Biochemist: The target is rice Elicitor-responsive protein 3: MVQGTLEVLLVGAKGLENTDYLCNMDPYAVLKCRSQEQKSSVASGKGSDPEWNETFMFSVTHNATELIIKLMDSDSGTDDDFVGEATISLEAIYTEGSIPPTVYNVVKEEEYRGEIKVGLTFTPEDDRDRGLSEEDIGGWKQSS

The starting nanobody, numbered sequentially along its chain, is: EVQLLESGGGEVQPGGSLRLSCAASGFAFSGYSSSWYRQAPGKQREWVSVIMLNGVAFYAESVKGRFTISRDNAKNTLYLQMSSLRAEDTAVYYCAKDTYNGPRPYTYWGQGTLVTVKP

The two are predicted to dock like this:
């Protein structure tokens, strides 16, 4: 089981702090696994307690040891502000197959900036190939 | 082409149960995470549940313990078993071909199936 798909459910965040601004935060997340990077939608209208419930897929091997999630605030008309980040170890996911939605600290310069809630699953490549093979007759999408 | 067809909606009393189905063509549910969403009148579409590639499911807090997502890969069909239904569950329910923000560019929806929980 060397390769597979890491799936991330980004549930939301609570208590996000940007000490420069109050009550006008429009946060989004940037998820990074090694060289792969994906962004959530901007959570407008929820301030420091955004809700996403969005999923992200990363192609990984066991060499991918961590997932970095950076929280950004997009409410300015210039560059977006960095709020903080969470680091999530991936070592357990390769044996456990799933980690239920769990809270992780968001930190900037070693100071607490809130928390995020994230669920993880890992699907080994062989299981994906088996599933695709089983459905090639009836419902498999043709290439467009 | 990708097509999704939801069915199984209807009127039900509070505390009742319904099972929604979503038949897919043009892709295989087994290759993607797949989700249910719902949209009540005058509200934004909200996420209900997702079933991941490996079969693990996650749920919105408002439905946890009452709803169960599942899929049948042989029939290429996604299900939502709803129980202990409440008035706030009234909505049009949509299945979706997963919700990636990665290299797959689109989320596909059906026309939805209406669930009405009457007082």
């Amino acid at each position: 089981m060397v390769q597979g798909t890491l799936e991330v459910l980004l549930v939301g965040a609570k208590g996000l702090e940007n000490t420069d601004y109050l009550c006008n935060m429009d946060p989004y997340a940037v998820l990074k696994c090694r060289s792969q990077e994906q962004k959530s939608s901007v959570a407008s209208g929820k301030g420091s307690d955004p809700e996403w419930n969005e999923t992200f897929m990363f192609s990984v091997t066991h060499n991918a040891t961590e997932l970095i999630i950076k929280l950004m605030d997009s409410d300015s008309g210039t560059d977006d502000d960095f709020v903080g980040e969470a680091t999530i170890s991936l070592e357990a996911i390769y044996t456990e197959g799933s980690i239920p939605p769990t809270v992780y600290n968001v930190v900037k310069e070693e100071e607490y900036r809130g928390e995020i809630k994230v669920g993880l699953t890992f699907t080994p490549e062989d299981d994906r190939d088996r599933g695709l093979s089983e459905e090639d007759i009836g419902g498999w999408k043709q290439s467009s | 082409e990708v097509q999704l067809l939801e069915s199984g909606g209807g009127e039900v009393q509070p505390g009742g149960s319904l099972r929604l189905s979503c038949a897919a063509s043009g892709f295989a549910f087994s290759g993607y995470s797949s989700s249910w969403y719902r949209q009540a009148p005058g509200k934004q579409r909200e996420w209900v549940s997702v079933i991941m590639l490996n079969g693990v499911a996650f749920y919105a807090e408002s439905v946890k313990g009452r709803f169960t997502i599942s899929r049948d890969n042989a029939k290429n069909t996604l299900y939502l078993q709803m129980s202990s239904l409440r008035a706030e569950d009234t909505a049009v329910y949509y299945c979706a071909k997963d919700t990636y923000n990665g290299p797959r560019p689109y989320t596909y929806w059906g026309q939805g199936t209406l669930v009405t929980v009457k007082p």

All structures and outcomes here are computed predictions, not laboratory measurements.

What does S33A+M52F+F58W do to the binder?

Structural biologist: It ranks about the same, so the parent sequence stays. In CDR2, W58 reaches more of the target, adding P100, G119 and L120, while F52 keeps methionine's partners. In CDR1, A33 gives up serine's hydrogen bond to target E7. Gains and losses may cancel.

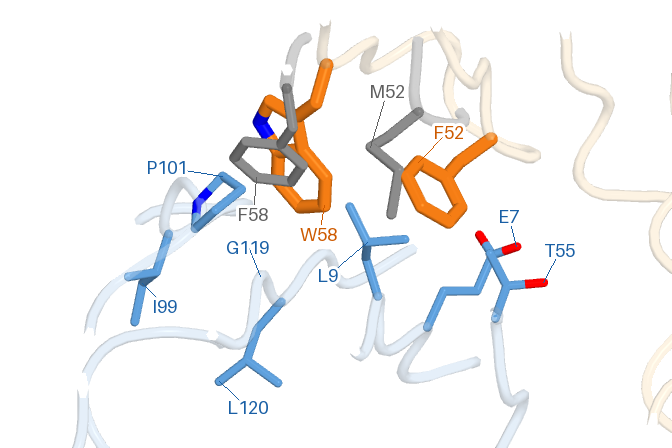
F58W and M52F near target E7, L9 and P101, with old side chains gray, new ones orange and target residues blue. Here and below, any dashes link polar atoms that lie close in one sampled model; the description keeps to bonds found in a majority of the models.

Biochemist: What about T99Y in CDR3?

Structural biologist: Predicted affinity holds level, and the swap is dropped. Threonine only grazes target T55, and the larger tyrosine finds no lasting partner.

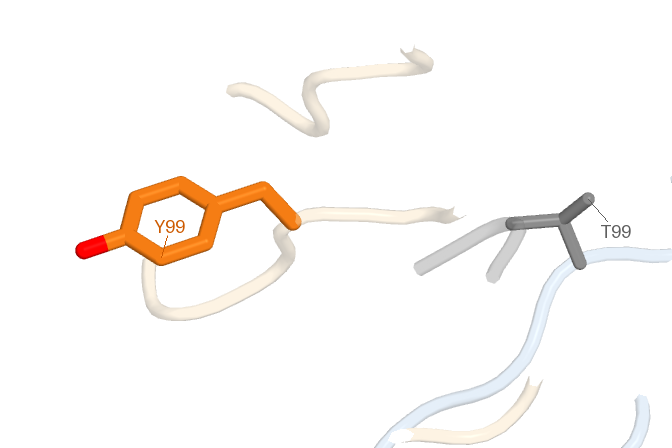
T99Y, with the old binder overlaid on the new pose and no target residue close enough to draw.

Biochemist: And G102S, in the same loop?

Structural biologist: This ranks better and becomes the parent sequence. Glycine brushes target Q38, while serine makes no steady contact, so local contacts don't explain the gain. The effect may be indirect: the pose shifts, and binder framework Y37 gains a hydrogen bond to the backbone of target N53.

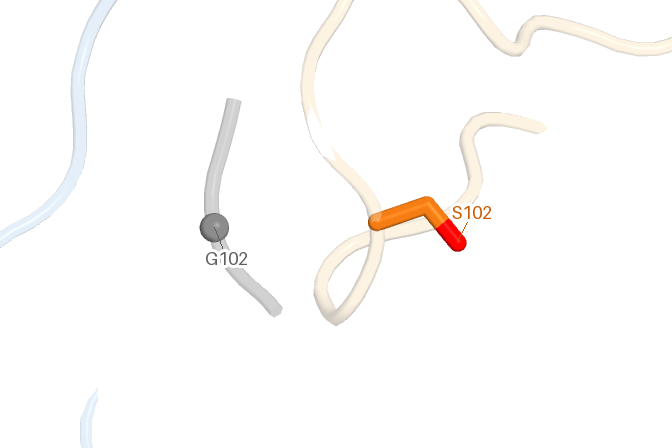
G102S, with the old binder overlaid on the new pose and no target residue within drawing range.

Biochemist: How does L53I+F58W+N101S fare?

Structural biologist: Predicted affinity rises, and all three swaps carry forward. Tryptophan's larger ring system keeps phenylalanine's contacts with target L9, P101 and T121 and adds P100, G119 and L120, a largely nonpolar patch. I53 retains the backbone hydrogen bond to target E7, and S101 only skims target K39. Binder S102 and R104 also gain hydrogen bonds. The broader packing plausibly helps, but this step isolates no single swap.

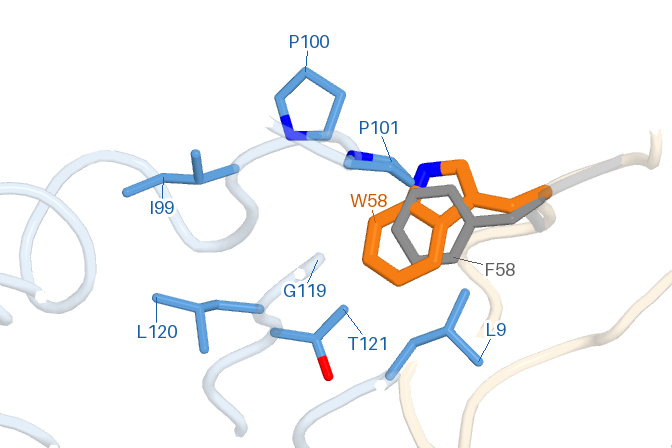
F58W in overlaid poses, beside target L9, P100, P101, G119 and L120.

Biochemist: What happens with S101L+S102H+R104Y?

Structural biologist: The design ranks worse and is set aside. R104 hydrogen-bonds to target Q38 and the T55 backbone and lies against S40, S41, E54 and F56; tyrosine holds none of these. H102 rests on target K39 but loses serine's bond to its backbone, and L101 adds little. Losing that polar network is a likely cost.

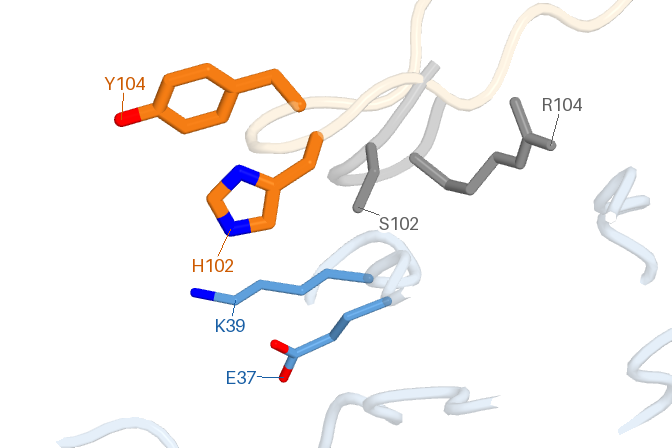
R104Y and S102H in overlaid poses, with target E37 and K39.

Biochemist: And Y100F+S102G+P103T+R104S?

Structural biologist: Predicted affinity falls, so the parent sequence stands. F100 still covers target T55, F56 and M57 but lacks the hydroxyl that bonds to E7. The short S104 trades arginine's broad reach for a light touch on target K39. G102 keeps a bond to the K39 backbone and T103 remains peripheral, so positions 100 and 104 are the likelier causes.

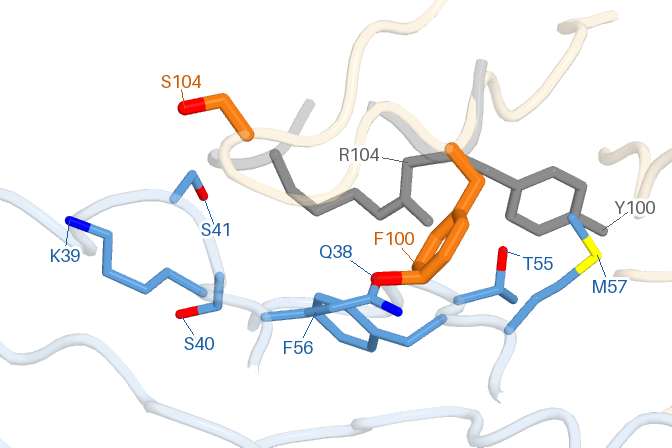
Y100F and R104S with target Q38, K39, T55, F56 and M57.

Biochemist: What does D98N do alone?

Structural biologist: It ranks lower and isn't kept. Asparagine turns a faint contact with target T55 into a hydrogen bond, but the pose shifts: binder S102 loses its bond to target K39, and W58 loses target L120. Those losses may outweigh the new bond.

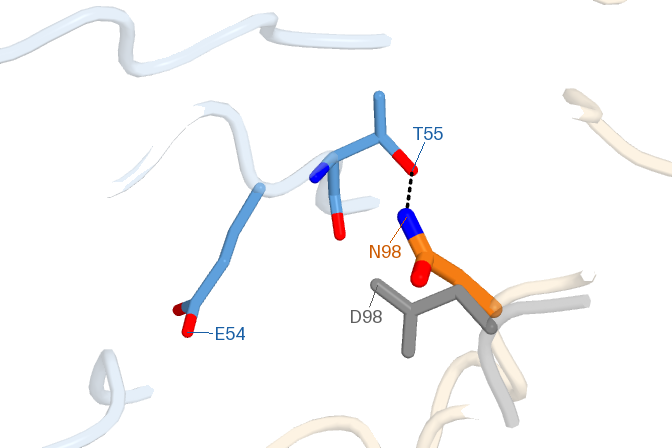
D98N beside target E54 and T55.

Biochemist: How about M52F+P105S?

Structural biologist: That pair ranks far worse and is discarded. F52 meets target E7, T55 and T121 just as methionine does, while S105 loses proline's packing against target S41. Binder Y100 and S102 both lose hydrogen bonds. Removing the rigid proline may unsettle this version of CDR3, though the two swaps aren't separated.

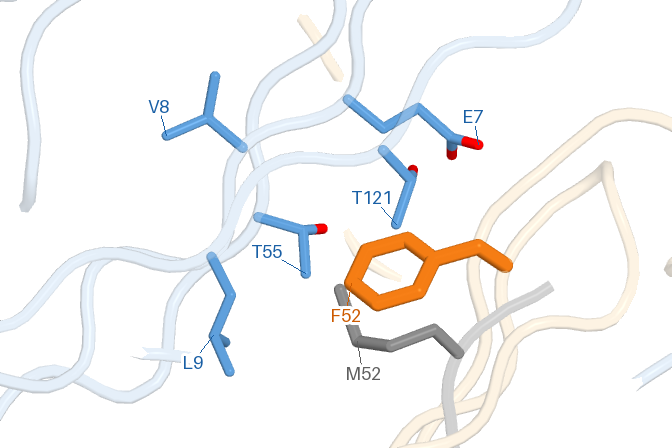
M52F among target E7, V8, L9, T55 and T121.

Biochemist: What comes of S33A+M52F+P103T+P105S?

Structural biologist: It ranks slightly higher, giving a new parent sequence. A33 loses its hydroxyl but still sits against target T55 and bonds to E7 through its backbone. F52 keeps methionine's partners, and T103 and S105 hardly engage the target. Binder Y37 and N54 gain hydrogen bonds to target N53 and T121, respectively. The previous step's two swaps are both present, so their effect appears to depend on the accompanying changes.

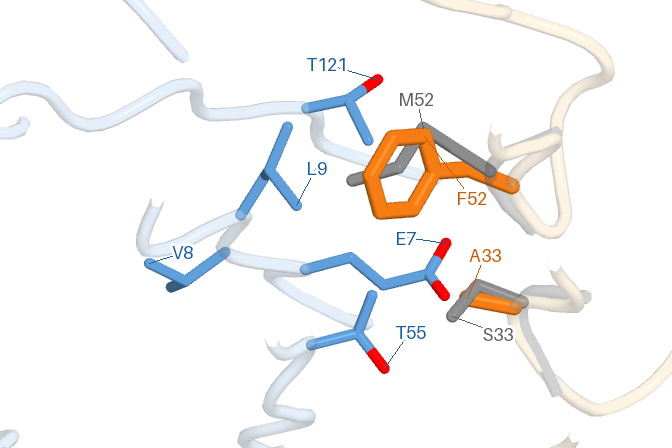
M52F and S33A in overlaid poses, with target E7, L9, T55 and T121.

Biochemist: And W58F+T103P?

Structural biologist: Predicted affinity falls sharply, and neither swap is kept. The binder can no longer be placed reliably, so its new contacts are unknown. Shrinking W58 may weaken its hold around target L9, P100 and P101, or proline may reshape CDR3. Both residues occur in the starting design, which again suggests that context matters.

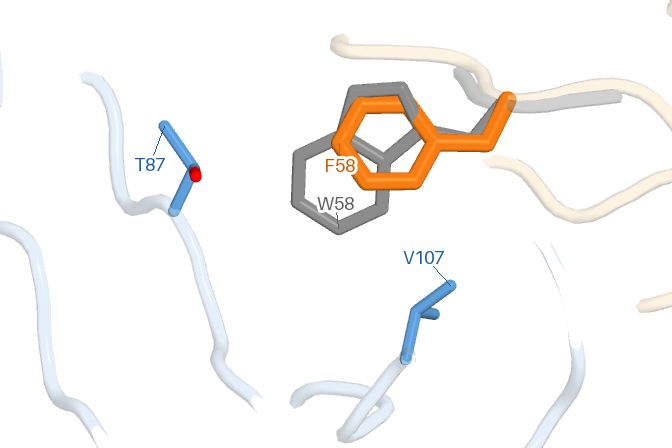
W58F in overlaid poses, with target T87 and V107.

Biochemist: What about I51T+I53Q+W58V+S105E?

Structural biologist: It ranks far lower, leaving the parent sequence unchanged. No dependable binding geometry emerges. Valine cannot span tryptophan's patch, and two CDR2 isoleucines turn polar, including the one against target E7 and T123. Lost nonpolar packing is plausible, but the blame can't be divided.

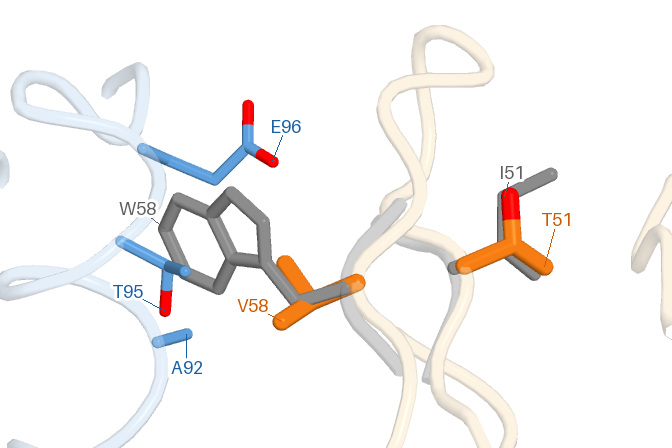
W58V and I51T in overlaid poses, with target A92, T95 and E96.

Biochemist: How does W58Y do by itself?

Structural biologist: Predicted affinity falls steeply, so tryptophan stays. Tyrosine keeps target L9, P100 and P101 and even hydrogen-bonds to the I99 backbone, but it loses G119 and L120. Binder N54 and D98 also lose hydrogen bonds. This single swap suggests that tryptophan's size and shape matter more here than an added polar bond.

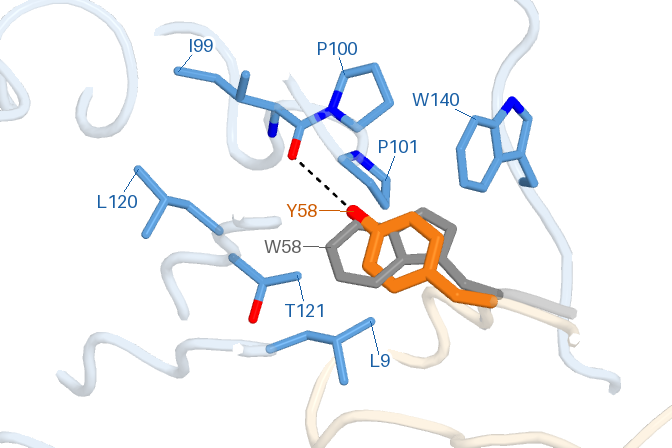
W58Y with target L9, I99, P100, P101 and W140.

Biochemist: What does D98N+R104G give?

Structural biologist: A slight rise in predicted affinity, and both swaps join the parent sequence. N98 keeps aspartate's two hydrogen bonds to target T55 and adds packing against E54, where a neutral amide may avoid charge repulsion. D98N ranks lower in the earlier background, however, so any benefit is conditional. R104 has no stable contact by now, so glycine, which brushes target K39 and S40, probably sacrifices little.

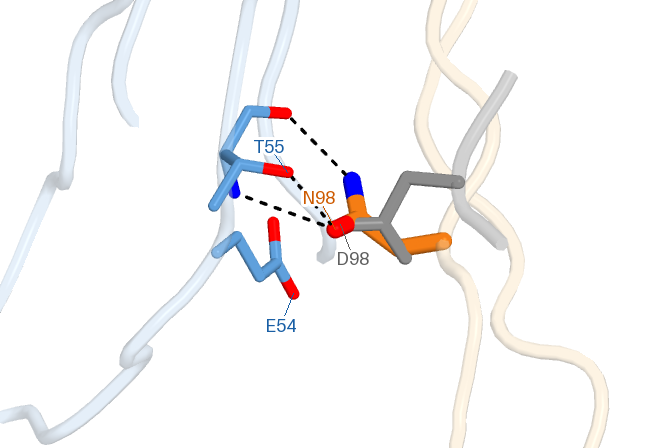
D98N next to target E54 and T55.

Biochemist: And A28T+S105Y+Y106K?

Structural biologist: The ranking is essentially unchanged, and these swaps are left out. Y105 exchanges serine's hydrogen bond to target E54 for one to the T55 backbone, while binder N98 loses its own bond to that backbone. T28 and K106 make little or no contact. It looks like an even trade.

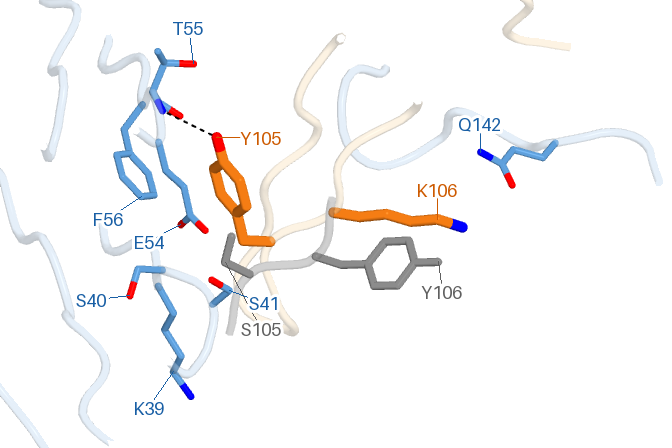
S105Y and Y106K with target S40, E54, T55, F56 and Q142.

Biochemist: What happens with F52R+W58S+Y100L+S105H?

Structural biologist: It ranks far worse and is not adopted. Three aromatic contacts are removed together: F52 over target E7, L9, T55 and T121, W58 on the proline patch, and Y100 over target Q38, T55, F56 and M57. The serine bonded to target E54 goes too. Lost packing probably matters, but the new pose is too uncertain to interpret.

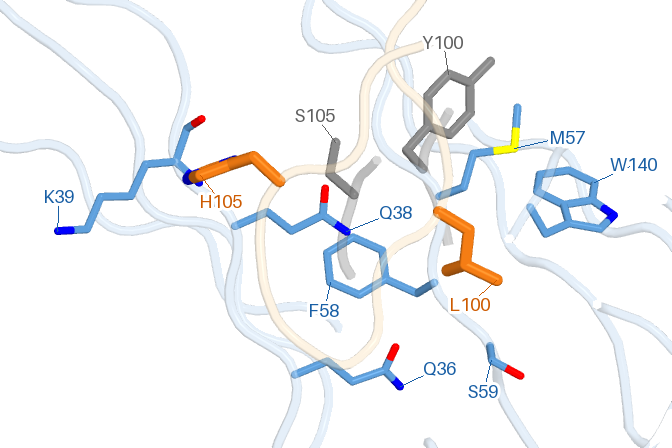
Y100L and S105H in overlaid poses, with target Q38, K39 and M57.

Biochemist: Which design is best overall?

Structural biologist: The parent sequence after the D98N+R104G step, which ranks far better than the start and has a confidently predicted interface. It carries S33A+M52F+L53I+F58W+D98N+N101S+G102S+P103T+R104G+P105S.

Its sequence is: EVQLLESGGGEVQPGGSLRLSCAASGFAFSGYASSWYRQAPGKQREWVSVIFINGVAWYAESVKGRFTISRDNAKNTLYLQMSSLRAEDTAVYYCAKNTYSSTGSYTYWGQGTLVTVKP

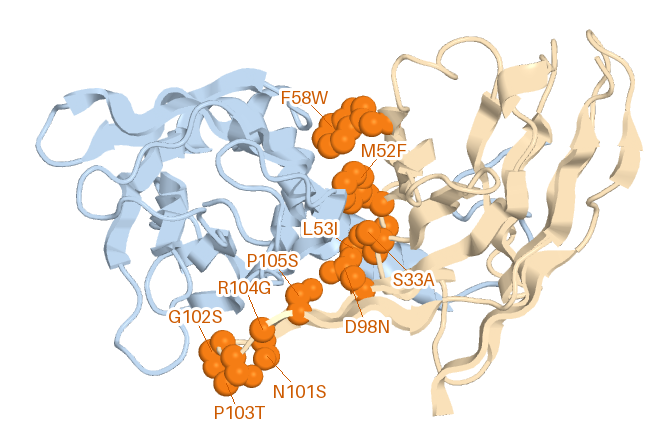
The whole final complex, with the target pale blue, the binder pale orange and side chains that differ from the start as orange spheres.

Biochemist: So what does this target want from a binder?

Structural biologist: The predictions favor aromatic packing across its strands and the neighboring proline loop. The clearest preference is tryptophan at binder position 58, covering target L9, I99, P100, P101, G119 and L120. Binder F52 and Y100 cover the area around target T55, although neither is tested alone.

Hydrogen bonds surround that packing: the binder's I53 backbone to target E7, N54 to T121, N98 to T55, the S101 backbone to the K39 backbone, and S105 to E54. Small polar side chains fit at binder positions 54, 98 and 105. The framework contributes too, with Y37 and W47 meeting target N53 and Q44 bonding to target K46.

The predictions disfavor shrinking W58, stripping several aromatics together, or replacing CDR3 residues while they hold a polar network. A new hydrogen bond alone doesn't ensure higher predicted affinity, and CDR3 swaps need judging in the loop that carries them.